The binder, an antibody Fv, covers a largely helical face of a thioredoxin family protein from Domibacillus. Charged and nonpolar side chains sit side by side on this surface, which extends onto neighboring strands and loops.

Target sequence: MKTVESILEYTAKPKSALYVYTSMCGTCQVAGKMLDVVEAMNTDVPLQRININYYEEIAHRFEIESVPCLLLFEQSVLKKKIYAFQSVPYIYEEIRSL

Starting heavy chain (HC) and light chain (LC): VH: EVKLHQSGAELVNPGASVKISCKAPGYAFTSFDMEWVKQRPGHGLEWIGEINPQDGFTNYNEKFKDKATFTADTSSNTAYMQLSSLTSDDSAVYYCAKGSMLYWGQGTTVTVSS VL: DIELTQSPSSMYASLGERVTITCKASQDILNLLNWFQQKPGKSPKTLIYHTTLLADGVPSRFSGSGSGQDYSLIISSLEFEDMGIYYCLQFYSDSYTFGGGTKLELK

Structure prediction before any mutation:
């Protein structure tokens, strides 16, 4: 998944999660590690991760105000933006219940 | 589950360099950082550092920043760790890992001859 | 760096005994802690991830608990195959650290 077009195609799936981060972000490191656990728990919702520095158009399109950010989509419709990850159980439930 | 396969054992001379490979499934290679771990007998497990295969960003344990260099090749789904200026202290088993250490490679033994 | 102090450093236990190994972190690590078992000549095997989650293929006699700074690995009834060295790992910070290990031997 290397282009804005491929990212938008990904969000057209019945359900999808898109994690947006930067490399120089301490809170992104913790959030990413929480998502490693969530992926191991298996939610049946695909998860993809993008470094916002290479996809600034995505930040504008979805009005992303800060990183880390988790975007939850249903058939191309942005259903939720999550900035406060709180805990693994919280994120797991948000993704699973999509 | 993510299965990691490492390159084979190495016997090398002091002062030389060695490059260890770690191959992951394509679906997982860019999703997680690749972690590198050292284990010497009697010294437990030591984290060397990590690389983000998607953008090449590296984070090294300060102890190893002048010893180890990480690279990643997304076309082959393979990460590499190069160890330079080898001494007997570098004789160890080296592991790669993914998913915040949930998934481990089988290990690569490096022996630096005396 | 976040320090992990494992206790005990080594122990002897009998078959069928309940075994508890502890890992204390120098700060809150938000349950971002794994447990591994390592047998001689083998790579580490993940037993527990995120404090309480049992990894695939791990017998149900293994369990984990804890929060904040205090974490435990529990073997409800020790079996012969459980000999080895046990490690905890924190992955909360950007500089991962392991506990010093606990060597478990049968009496």

All structures and outcomes here are computed, and none has been confirmed by experiment. Residues are numbered sequentially along each chain.

At the start, the LC lies over the nonpolar target residues V30, V37, A40, M41 and V88 and reaches Q29 and K33. The HC meets a more polar region that includes target Y21, S23, D36, E39, R49 and N51.

## Round 1: LC 53 and 94

LC L53N/D94S is strongly disfavored by the calculation relative to the starting design. L53 in CDR-L2 rests against target M41, and D94 in CDR-L3 against target Q29. The variant has no reliable pose. Asparagine is plausibly a poorer partner for methionine than leucine is, but the two mutations cannot be separated.

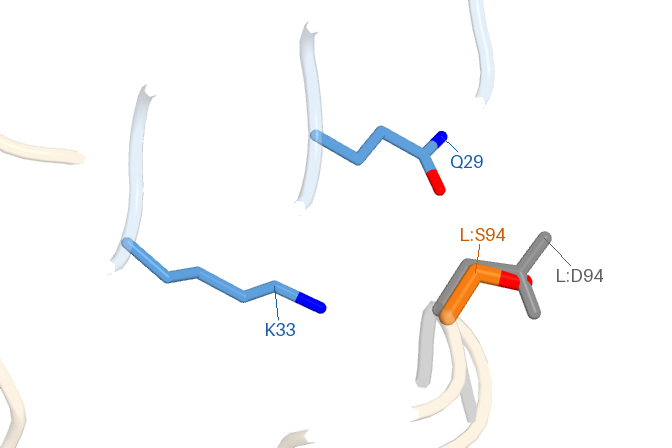
LC D94S overlaid on the earlier pose near target Q29 and K33, with the old side chain gray, the new one orange and target residues blue. Here and below, any dashes link polar atoms that lie close in one sampled model; the text follows the consensus of the predictions, so the two can differ.

## Round 2: HC 32 and 99

The calculation strongly disfavors HC F32Y/G99N. F32 in CDR-H1 lies against target D36 and E39, while G99 in CDR-H3 only grazes D36. Both mutations add polar groups beside these acids, but the variant cannot be placed with confidence, so its contacts offer no explanation.

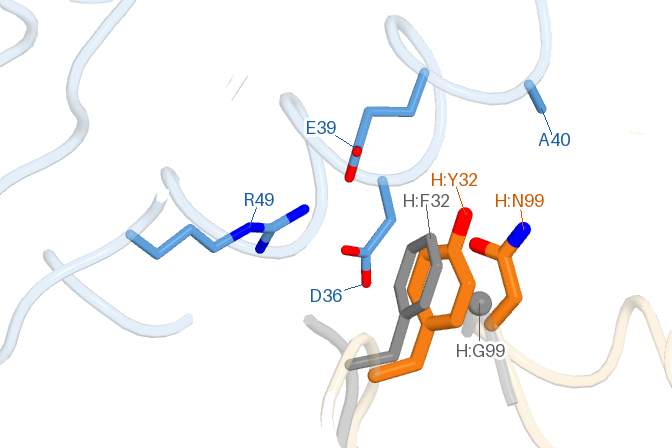
HC F32Y/G99N with target D36, E39, A40 and R49.

## Round 3: HC 99 and 100

HC G99A/S100E is also disfavored by a wide margin. S100 in CDR-H3 hydrogen bonds to target D36, and no dependable complex emerges after the change. Glutamate would bring a negative charge up to that aspartate, a likely penalty, although the alanine may contribute.

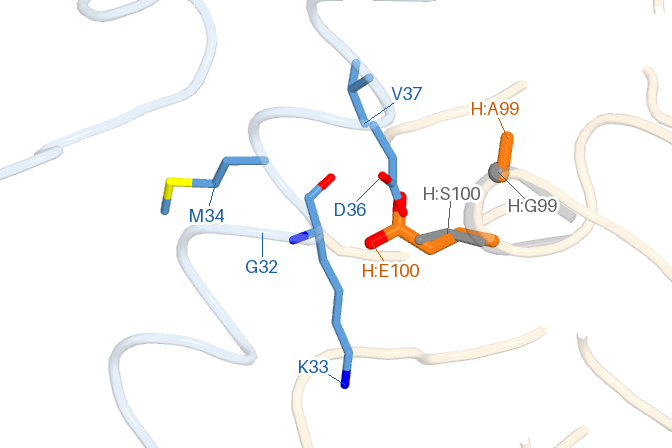
HC G99A/S100E overlaid on the earlier pose near target K33, D36 and V37.

## Round 4: HC 54 and LC 49

Combining HC Q54W with LC Y49F is heavily disfavored. HC Q54 in CDR-H2 lightly touches target Y21, R49, I50 and N51. LC Y49, a framework residue, sits on target V37 and A40 and hydrogen bonds to the A40 backbone. The new pose is uncertain, and either the bulk of tryptophan or the missing tyrosine hydroxyl could be responsible.

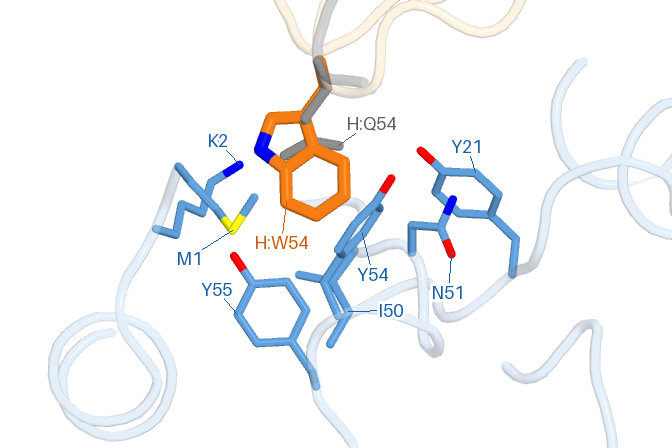
HC Q54W with target Y21, I50, N51 and Y54.

## Round 5: LC 94 and 95

LC D94N/S95P is favored by the calculation and becomes the best design so far. D94 leans on target Q29 beforehand, whereas N94 makes no persistent target contact, and neither does serine or proline at position 95. These contacts do not explain the gain. Proline restricts the backbone and may steady CDR-L3, but it is not tested alone.

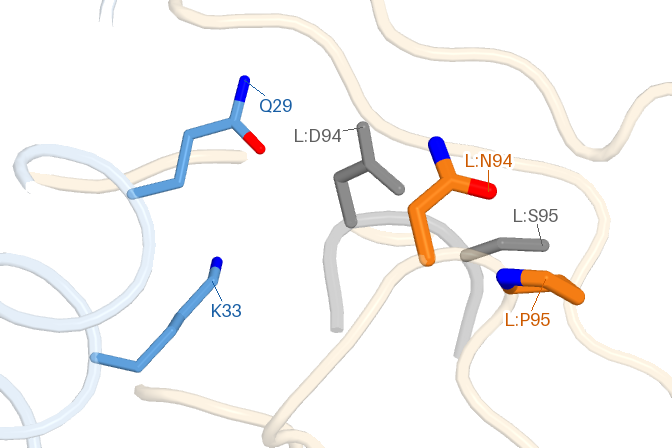
LC D94N/S95P with target Q29 and K33.

## Round 6: LC 91

On this new background, LC F91R is strongly disfavored. The F91 ring in CDR-L3 presses against target K33 and V37, and the arginine variant finds no convincing pose. A positive charge probably fits badly between a lysine and a valine, where a neutral ring can cover the hydrocarbon parts of both.

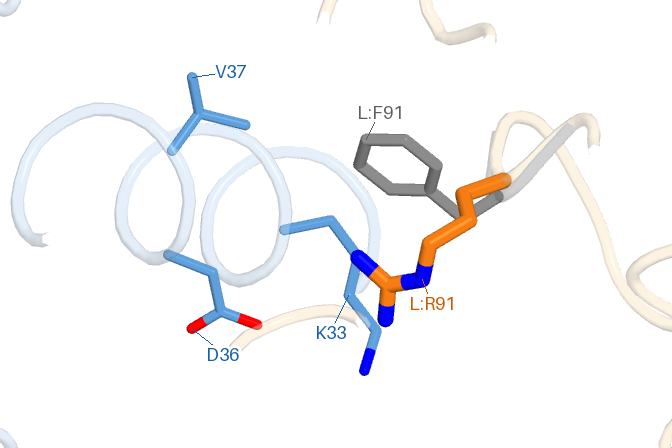
LC F91R overlaid on the earlier pose near target K33, D36 and V37.

## Round 7: HC 57 and LC 50

The calculation sharply disfavors HC F57V together with LC H50R. HC F57 in CDR-H2 covers target S23 and M24, and LC H50 in CDR-L2 contacts target V37 and V88. The variant's placement is unreliable. Valine may be too short to reach the target loop, and arginine may be too long and charged for the nonpolar patch.

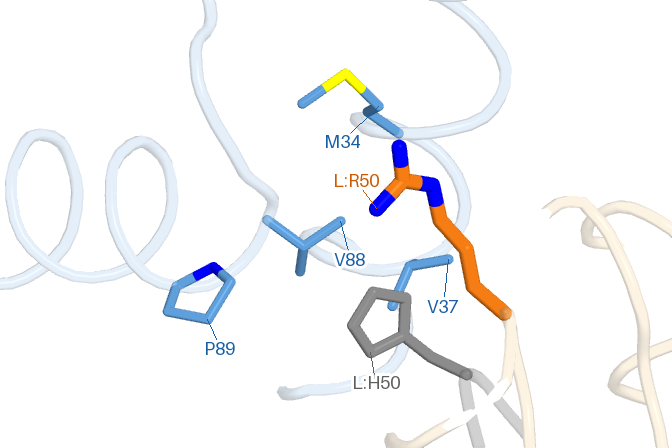
LC H50R with target M34, V37, V88 and P89.

## Round 8: HC 31 and LC 32

HC S31Y paired with LC L32F is markedly disfavored. HC S31 in CDR-H1 hydrogen bonds through its backbone to target R49, while LC L32 in CDR-L1 brushes target V30, M34 and V88. Larger aromatic side chains might crowd either site, but there is no trustworthy pose to confirm this.

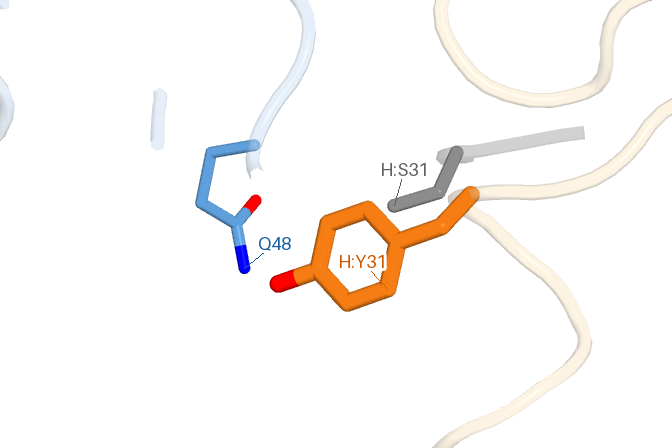
HC S31Y overlaid on the earlier pose near target Q48.

## Round 9: HC 100 and LC 49

HC S100T with LC Y49M is strongly disfavored by the calculation. In the best design so far, HC S100 hydrogen bonds to target D36 through both backbone and side chain. Threonine keeps a hydroxyl but adds a methyl branch, while methionine lacks the ring and hydroxyl that LC Y49 presents to target V37 and A40. With the pose unresolved, either could account for the loss.

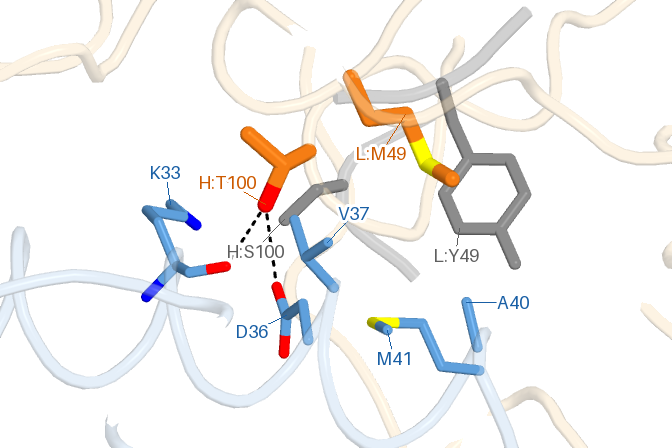
HC S100T and LC Y49M with target D36, V37, A40 and M41.

## Round 10: LC 92

LC Y92P is disfavored by a large margin. Y92 in CDR-L3 rests on target V30, which proline scarcely reaches. Elsewhere, HC F57 loses its contact with target M24, and HC D55 gains a hydrogen bond to target Y21. Uncovering V30 is a likely cost, and proline may also distort the loop.

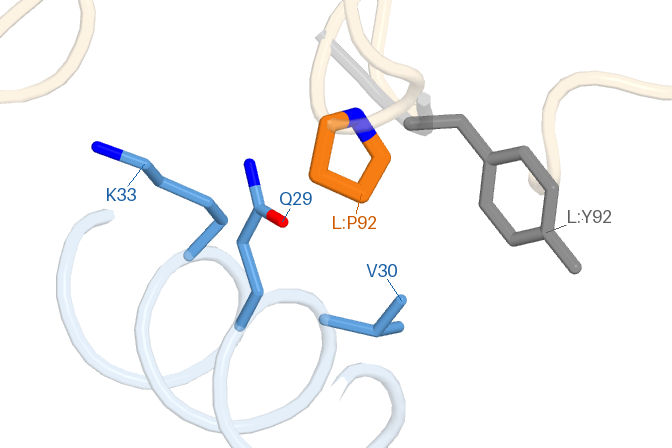
LC Y92P with target Q29, V30 and K33.

## Round 11: HC 33 and 100

The calculation heavily disfavors HC D33K/S100R. HC D33 in CDR-H1 forms a salt bridge with target K33, so a lysine would probably turn attraction into repulsion. Arginine could in principle pair with target D36, but it is far larger than the serine bonded there. No credible pose remains to distinguish the effects.

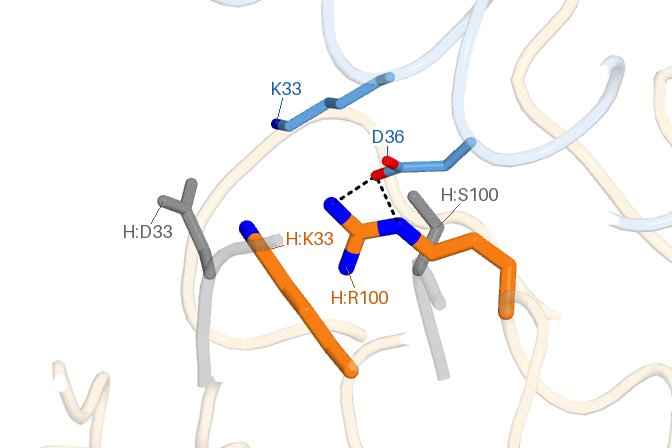
HC D33K/S100R with target K33 and D36.

## Round 12: HC 100

HC S100D alone is strongly disfavored. The serine hydroxyl that bonds to target D36 gives way to a carboxylate, and the complex is no longer confidently predicted. Repulsion between the acids is the simplest inference, and it suggests that glutamate also contributes to the result of round 3.

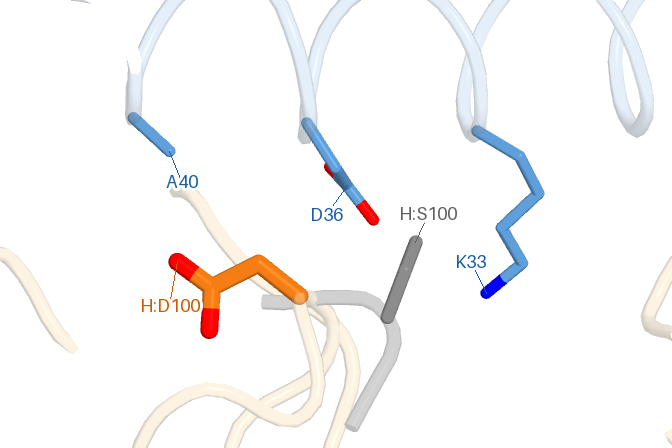
HC S100D overlaid on the earlier pose near target K33, D36 and A40.

## Round 13: HC 32 and LC 94

The calculation favors HC F32H with LC N94D, and both are carried forward. Histidine keeps the phenylalanine's contact with target D36 but not that with E39. LC 94 returns to its original aspartate and lightly touches target Q29, while LC P95 stays. A smaller, polar ring may suit the acidic surface better, though these modest contact changes do not show which mutation helps.

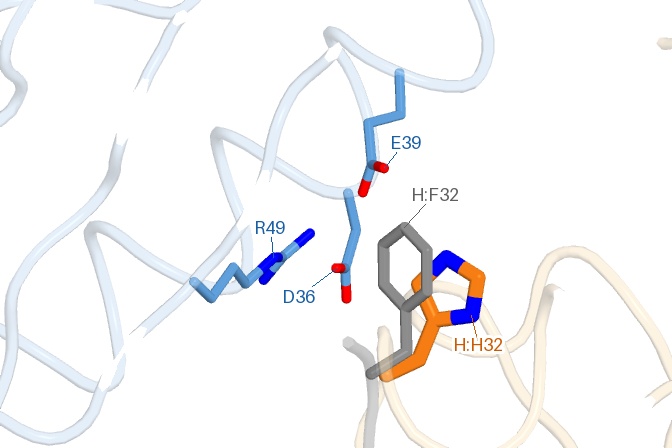
HC F32H with target D36, E39 and R49.

## Round 14: LC 94 and 96

LC D94N/Y96E is disfavored by the calculation. Y96 in CDR-L3 hydrogen bonds to target Q29 and lies along target K33. In the variant, E96 forms a salt bridge with K33, N94 hydrogen bonds to Q29 and K33, and HC H32 bonds to target E39. However, HC D33 and E35 lose their salt bridges to K33. The added acid appears to compete for a lysine that is already well paired.

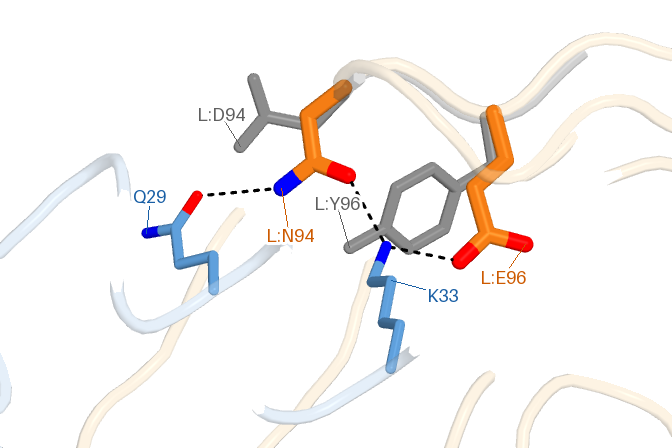
LC D94N/Y96E with target Q29 and K33.

## Round 15: HC 99

HC G99Q is favored and joins the best design so far. Where glycine hardly meets target D36, glutamine lies against it and hydrogen bonds to its backbone. HC H32 trades its D36 contact for a hydrogen bond to target E39, and HC S31 loses its backbone bond to target R49. Fuller engagement of the helix seems to outweigh these losses. Position 99 evidently has room for a side chain here, so rounds 2 and 3 do not establish a need for glycine.

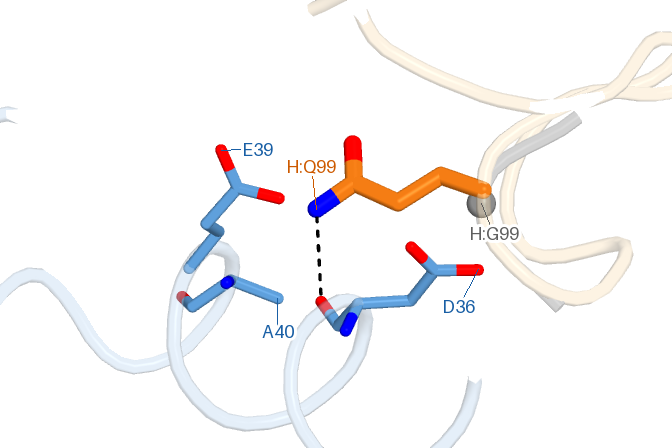
HC G99Q with target D36, E39 and A40.

## Round 16: HC 55 and 100

HC D55Y/S100F is strongly disfavored. In CDR-H2, tyrosine keeps the contact with target Y54 but loses the aspartate's hydrogen bonds to target S23 and N51. F100 lies on target D36, V37 and A40 without the serine's hydrogen bonds to D36. The backbones of LC F91 and Y92 gain bonds to target K33, but HC D33 and E35 lose their salt bridges to it, and HC E50 loses its bond to target Q29. The new contacts apparently cannot make up for the disrupted polar network.

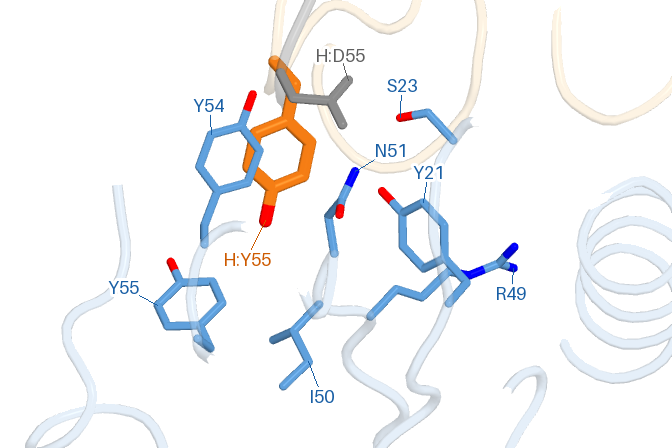
HC D55Y with target Y21, S23, N51 and Y54.

## Final design

The best design overall comes from round 15 and is strongly favored over the start, with a confidently predicted interface. It carries HC F32H/G99Q and LC S95P.

Final sequences: VH: EVKLHQSGAELVNPGASVKISCKAPGYAFTSHDMEWVKQRPGHGLEWIGEINPQDGFTNYNEKFKDKATFTADTSSNTAYMQLSSLTSDDSAVYYCAKQSMLYWGQGTTVTVSS VL: DIELTQSPSSMYASLGERVTITCKASQDILNLLNWFQQKPGKSPKTLIYHTTLLADGVPSRFSGSGSGQDYSLIISSLEFEDMGIYYCLQFYSDPYTFGGGTKLELK

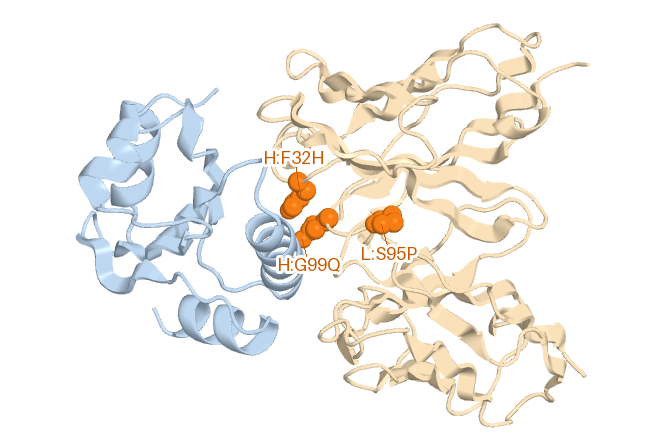
The final complex, with the target pale blue, the binder pale orange and side chains that differ from the start as orange spheres.

The predictions favor a binder that surrounds target K33 with the acids HC D33, E35 and E50 and the aromatic rings of LC F91 and Y96. At target D36 and E39, they favor hydrogen-bonding side chains: serine at HC 100, glutamine at HC 99 and histidine at HC 32. Of the retained mutations, only G99Q is tested alone, so the value of HC H32 and LC P95 is less certain.

The preferred model covers the target's nonpolar patch with rings and leucines: LC Y92 on V30, LC L32 on M34, LC Y49 and H50 around V37, and LC L53 on M41. Near target Y21, S23, M24 and N51, it keeps polar HC N52 and D55 beside aromatic HC F57.

Single mutations argue against an acid at HC 100, arginine at LC 91 and proline at LC 92. More tentatively, the paired mutations suggest that predicted binding is best served by leaving HC S100 unchanged and by neither reversing nor competing with the charges around target K33.